A helical minibinder against a Bacteroidota HMA domain-containing protein

The binder covers two patches on its target, an HMA domain-containing protein from Bacteroidota. One is the largely hydrophobic N-terminal helix. The other is a cluster of aliphatic side chains rimmed by charged residues and accessible backbone. The binder, 67 residues long, lies across both as two helices joined by a loop.

Target sequence: MNLIVKIILLLTLMLTYKESSAQINNQKTETVKILGVCGNCKMRIEKTGNLNKIVKVNWNKYTQTAIIKYDSTVTNKDEILKRISLVGHDNELFLAPDSAYSSFPTHCQYERLEKKEIFKIN

Starting binder sequence: SEEELKEAVKRMAFKMLRDAKRFVKEVKRELKENPYFSEEERKRIIKKAEKKLKKVIEMTKFVLKVL

Here is the predicted structure of the unmutated complex.
Amino acid sequence: MNLIVKIILLLTLMLTYKESSAQINNQKTETVKILGVCGNCKMRIEKTGNLNKIVKVNWNKYTQTAIIKYDSTVTNKDEILKRISLVGHDNELFLAPDSAYSSFPTHCQYERLEKKEIFKIN
Amino acid sequence: SEEELKEAVKRMAFKMLRDAKRFVKEVKRELKENPYFSEEERKRIIKKAEKKLKKVIEMTKFVLKVL
Repeated sequence: MNLIVKIILLLTLMLTYKESSAQINNQKTETVKILGVCGNCKMRIEKTGNLNKIVKVNWNKYTQTAIIKYDSTVTNKDEILKRISLVGHDNELFLAPDSAYSSFPTHCQYERLEKKEIFKIN
Repeated sequence: SEEELKEAVKRMAFKMLRDAKRFVKEVKRELKENPYFSEEERKRIIKKAEKKLKKVIEMTKFVLKVL
């Protein structure tokens, strides 16, 4: 096998393998709206969204947004936001179940989105 | 040299295989301990991780065959 073929194989391997000590491979980064108001909200949103090596959620209570970083080959934004909504947090794609929201202490009960606001935000 | 390039390609392929196997093991471990994921979501994520490993296995077989 000649040198040109071996160089092509090496380049092909390098293109398919992204050598990194970084935490998440095939990372996609997005900013998403997620409602909440308290420190326990930050903990719940991030703990519910996070999956080591696959998803990292960093939520900011002052902007009510999260930076989400995730391996786009194994998950997506919709799955992450759906999971977060199920534990009580309305977001740009999904409303939380009333029962999950109502289970929060009063100081964590943010002002909810209306169903029509989700469909009309864009 | 040609021998050094051949060895470098092999080492890279085997490193990719080891990393892919470790990734699947880590995904399974993290999902097993995480109560926030439904069984359906766990199955989807694991299946996608295993599919990535299968692709790396096939690539490794191809590289070793061509060398």

Binding has not been measured, and every structure and outcome here is a computed prediction. Each candidate is made from the parent, the best design so far, and its mutations are carried forward only if it improves on that parent. Mutations always refer to the binder.

V9M/L31Y against the starting design: a large predicted advantage to the parent. M9 adds target L9 to the valine's contacts with L10 and L13, and Y31 lies against target L51 as the leucine does. Nearby, binder E30 no longer rests on target N52, and Y36 loses target K47. Crowding around L51 is plausible, though the mutations cannot be separated.

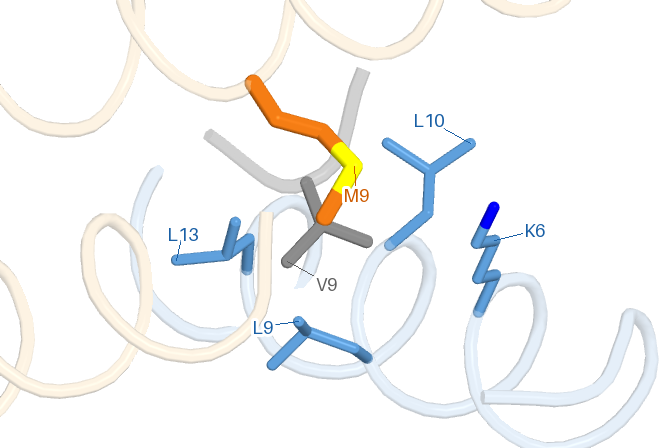
V9M beside target L9, L10 and L13, with the old side chain gray, the new one orange and target residues blue. The close-ups each come from a single predicted structure, whose polar contacts are dashed; the discussion ignores those that don't recur across predictions.

Computationally, the binder carrying D19M/Y36D binds less well than the parent. M19 gives up the aspartate's hydrogen bond to target Y17 and only grazes E19 and S21. In the loop, D36 gains a hydrogen bond to target T48 but loses the tyrosine's contact with K47, and the binder shifts. Either loss could contribute.

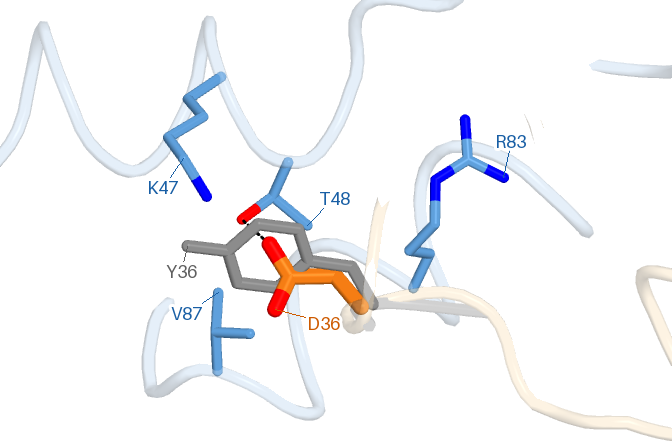
Y36D with target K47, T48, R83 and V87.

The short version for E2D/M16N: better predicted binding. D2 keeps the salt bridge to target K6 and adds a hydrogen bond to the backbone of M1. N16 stays against target T16 and Y17 but leaves L13. The binder resettles, with E30 and N34 bonding to the target backbone at N52 and T48 respectively, so the benefit may arise far from either mutation. This candidate becomes the parent.

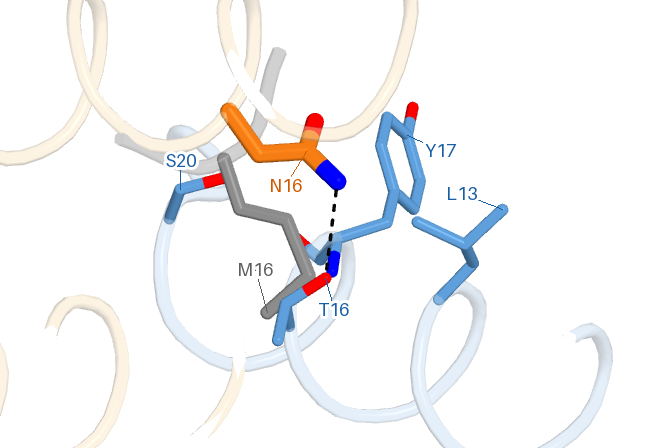
M16N with target L13, T16 and Y17.

The E41S/V66F pair is neutral for predicted affinity. E41 forms a salt bridge with target R83 but sits near the like charge of E79. Serine exchanges both for a hydrogen bond to E79, perhaps an even trade. F66 only brushes target M1 and L9, whereas the valine rests on L9.

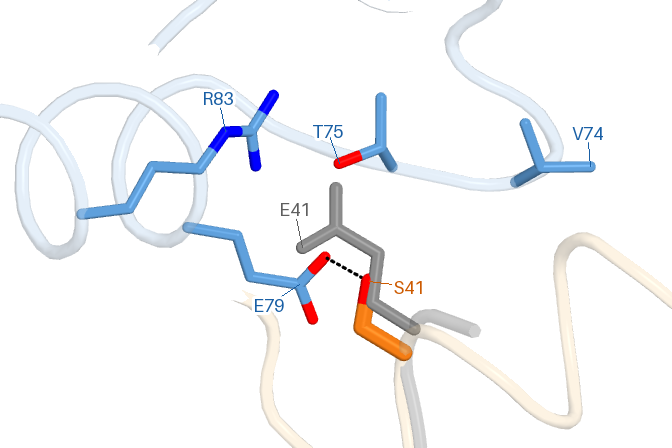
E41S with target T75, E79 and R83.

What N16M/F23W does to modelled binding is improve it. The restored methionine touches target T16 and Y17, as the asparagine does. W23 keeps the phenylalanine's contacts with target K53 and I54 and adds a hydrogen bond to the N52 backbone. Tryptophan's ring NH, which phenylalanine lacks, is a plausible source of the gain, although binder K52 also picks up a backbone bond at target E19. Both mutations carry forward.

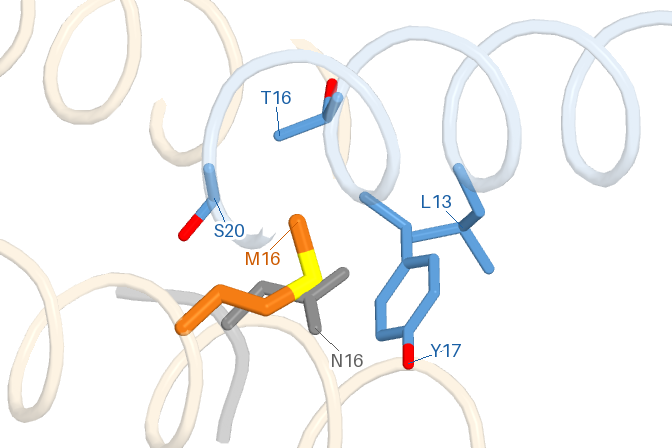
N16M with target L13, T16 and Y17.

W23H/R44Y against the new parent: the predicted advantage goes to the parent. The smaller H23 retains target K53 but loses I54 and the bond to N52. Y44 still touches target V74, without the arginine's bond to that backbone or its salt bridge to E79. Both helices thus give up polar contacts, and the binder shifts.

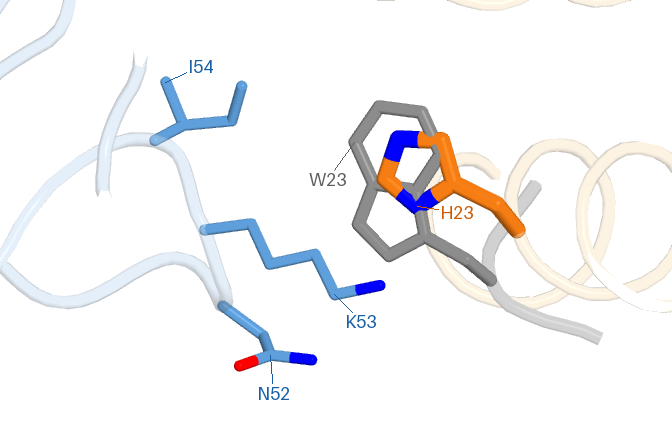
W23H with target N52, K53 and I54.

Computationally, W23N/L67Y binds comparably to the parent. N23 loses the tryptophan's contacts except for a glancing one with target K53, while Y67 settles against target K6 and L9, where the leucine hardly reaches. The terminal gain may offset the loss, or tryptophan may matter less than its contacts suggest.

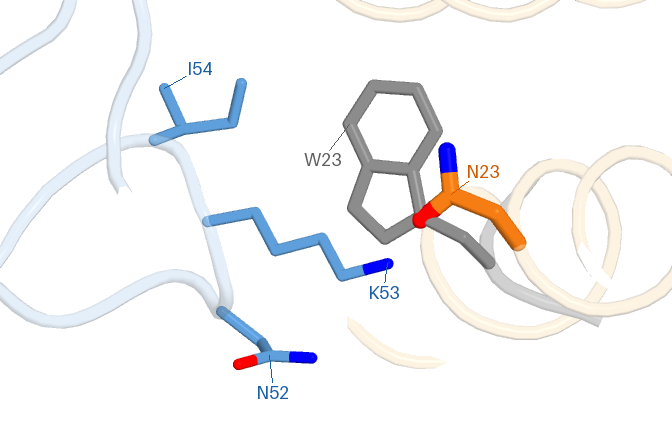
W23N with target N52, K53 and I54.

For K48Y/V66W, the prediction in short is better binding. K48 has a salt bridge to target D71 and a hydrogen bond to T73. Tyrosine gives these up but hydrogen-bonds to D71, keeps V74 and reaches I54. A ring tipped with a hydroxyl suits a hydrophobic patch with an acidic edge. W66 loses the valine's contact with target L9 and finds no stable partner, making Y48 the likelier contributor. This candidate is the new parent.

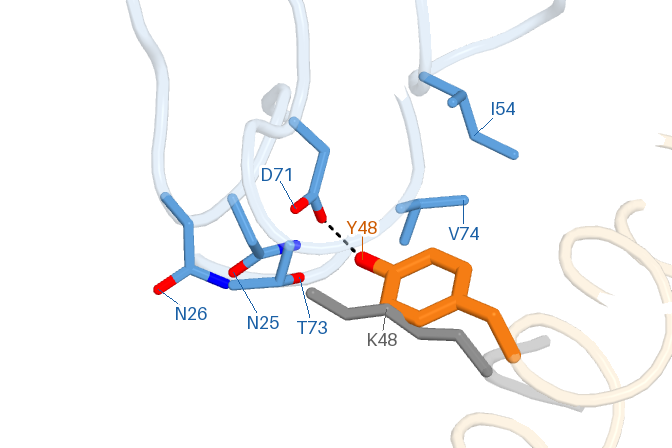
K48Y with target I54, D71, T73 and V74.

The M59F/W66V pair leaves expected affinity unchanged. F59 extends the methionine's contact with target L13 to T12 and T16, with no evident benefit. Neither residue at 66 holds a lasting contact, which supports the inference that the preceding gain comes from Y48.

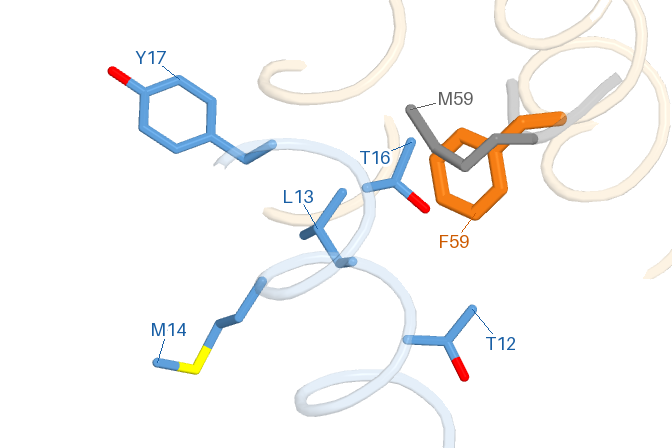
M59F with target T12, L13 and T16.

M16V/L67I does essentially nothing to predicted binding. Valine meets target Y17 as methionine does, and I67, like the leucine, only skims the target's N-terminal helix. A long side chain seems unnecessary at 16.

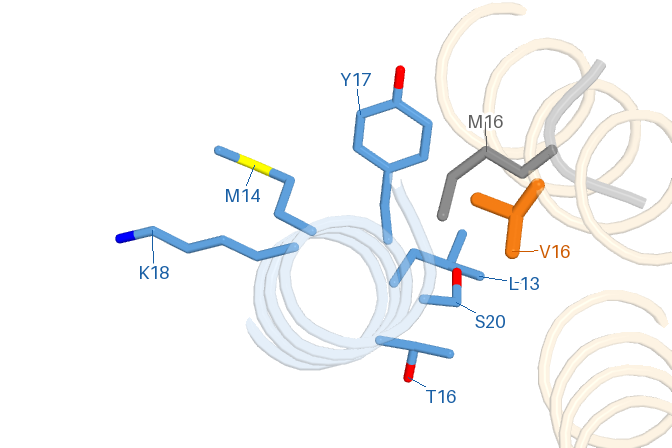
M16V with target L13, T16 and Y17.

R44N/K52Q against the parent: a predicted tie. N44 loses the salt bridge to target E79 and the bond to the V74 backbone, while position 52 remains at the fringe of target N25. Binder S38 and E41 form hydrogen bonds to target E79 and T75 respectively, which may compensate.

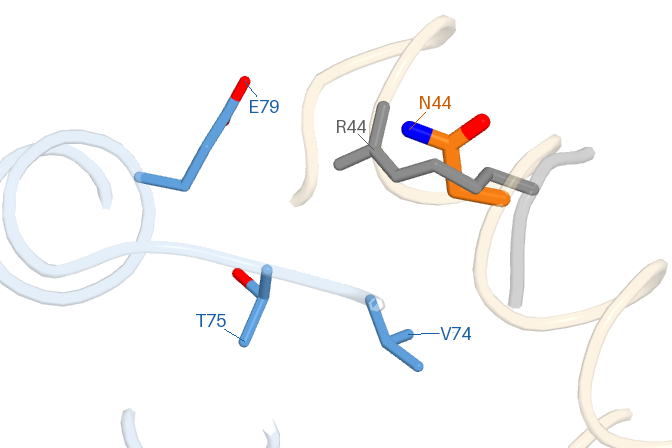
R44N with target V74, T75 and E79.

Computationally, E41K/I45Y binds less favorably than the parent. K41 removes the like-charge pairing with target E79 but forfeits the salt bridge to R83. Y45 keeps the isoleucine's contact with target L51, spreads over I54, V74 and T75, and hydrogen-bonds to T75 and E79. These additions do not explain the decline. A positive charge near R83 or the cost of fitting a larger ring might.

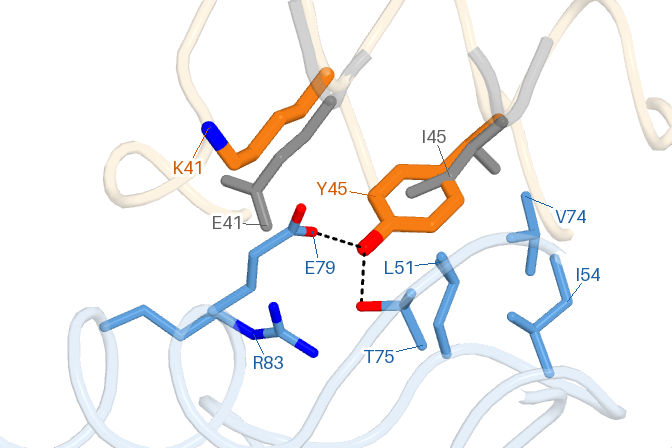
I45Y and E41K with target L51, I54, V74, T75, E79 and R83.

The short version for W23F/F37L: weaker predicted binding. F23 retains target K53 and I54 but cannot donate the hydrogen bond to N52. L37 touches target L51 and R83 as the phenylalanine does, yet binder L31 and I45 both lose L51. The missing bond and the looser fit around L51 are each plausible causes.

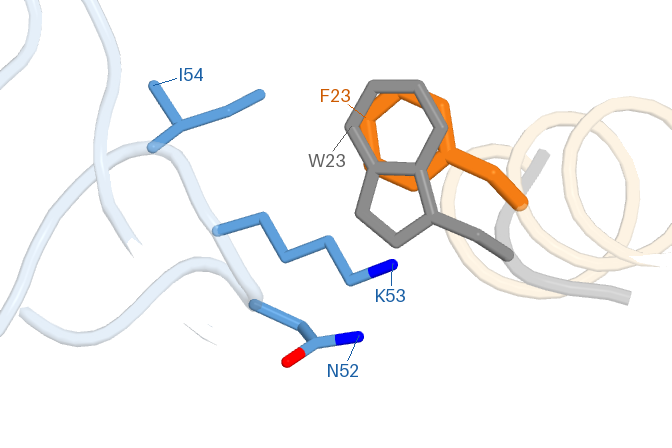
W23F with target N52, K53 and I54.

The M16N/M59I pair is neutral for computed affinity. N16 trades contact with target Y17 for a hydrogen bond to T16, and position 59 moves from target L13 to L15 as the binder shifts. The target's N-terminal helix appears to accept several arrangements.

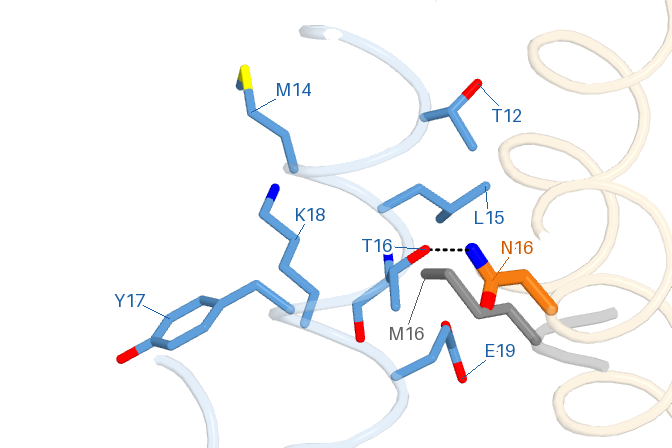
M16N with target L15, T16 and Y17.

What R44K/K52S does to modelled binding is essentially nothing. K44 lies against target V74 without the arginine's backbone bond or its salt bridge to E79, and S52 drops a marginal contact with target N25. Binder S38 and E41 again gain hydrogen bonds to target E79 and T75, suggesting that neighbors can stand in for R44.

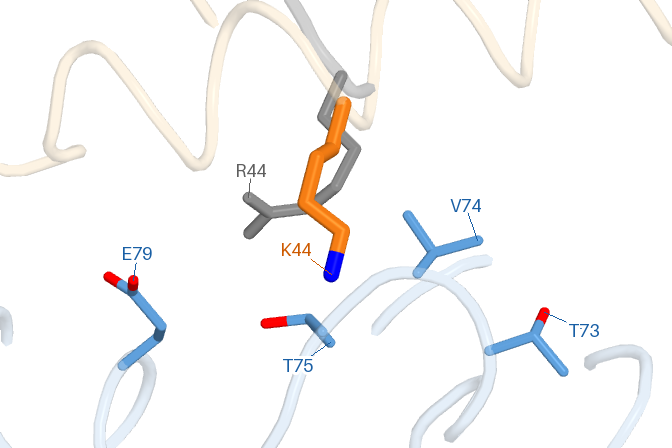
R44K with target V74, T75 and E79.

L31F/N34L against the parent: a large predicted advantage to the parent. F31 still meets target L51, but L34 cannot reproduce the asparagine's hydrogen bond to the target T48 backbone. Binder Y36 also leaves T48, and E30 no longer rests on target N52. That last loss also accompanies L31Y, hinting that a ring at 31 disturbs its neighbors.

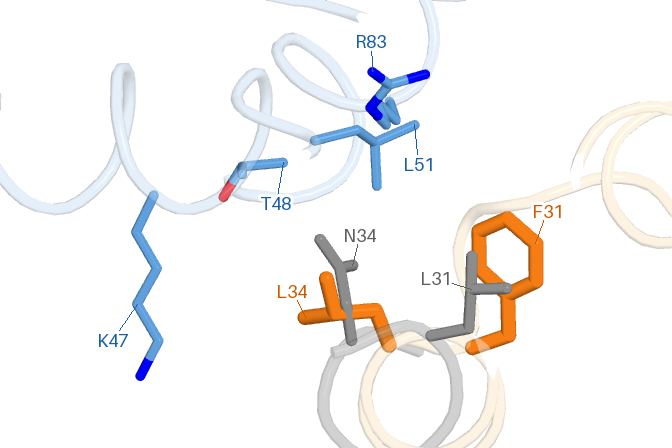
N34L and L31F with target K47, T48, L51 and R83.

Computationally, E41D/M59I binds about as well as the parent. The shorter D41 stays near target E79 and loses the salt bridge to R83, while position 59 exchanges target L13 for T16. As with serine at 41, the bridge appears dispensable.

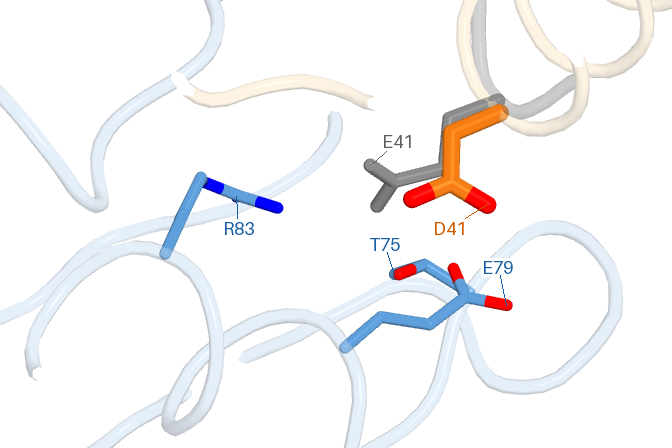
E41D with target T75, E79 and R83.

The best design overall is the K48Y/V66W candidate. It differs from the start by E2D/F23W/K48Y/V66W and is predicted to bind far better, with a confidently modelled interface.

Final binder sequence: SDEELKEAVKRMAFKMLRDAKRWVKEVKRELKENPYFSEEERKRIIKYAEKKLKKVIEMTKFVLKWL

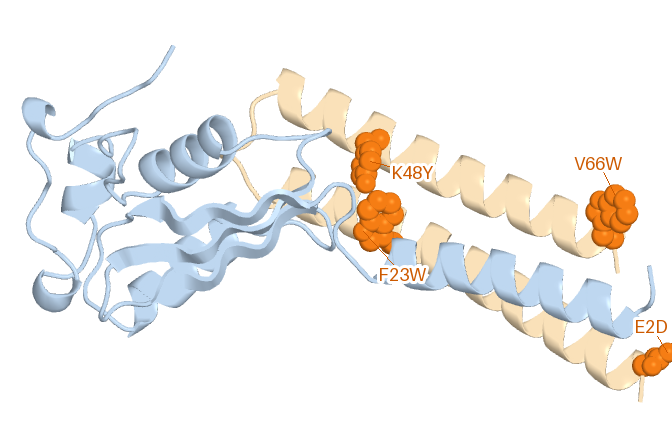
The final complex, with the target pale blue, the binder pale orange and side chains that differ from the start as orange spheres.

The predictions favor a binder that covers target L51, I54 and V74 and hydrogen-bonds around their edge. Aromatic side chains with a polar group suit positions 23 and 48, where tryptophan reaches the target's N52 backbone and tyrosine reaches D71. Binder L31, F37 and I45 give target L51 a hydrophobic surround. E30 and N34 supply bonds to the target backbone, and Y36 covers target T48, R83, L86 and V87. Because mutations come in pairs, these assignments remain inferences, and asparagine at 23 is tolerated alongside L67Y.

The predictions disfavor most strongly the candidates with a ring at 31, one of which also removes N34. They also go against those with histidine or phenylalanine replacing W23, smaller residues at 36 or 37, or lysine at 41 together with tyrosine at 45. Positions 16, 52, 59, 66 and 67 tolerate varied side chains, and 44 accepts asparagine or lysine. Added bulk along the target's N-terminal helix brings no clear predicted gain.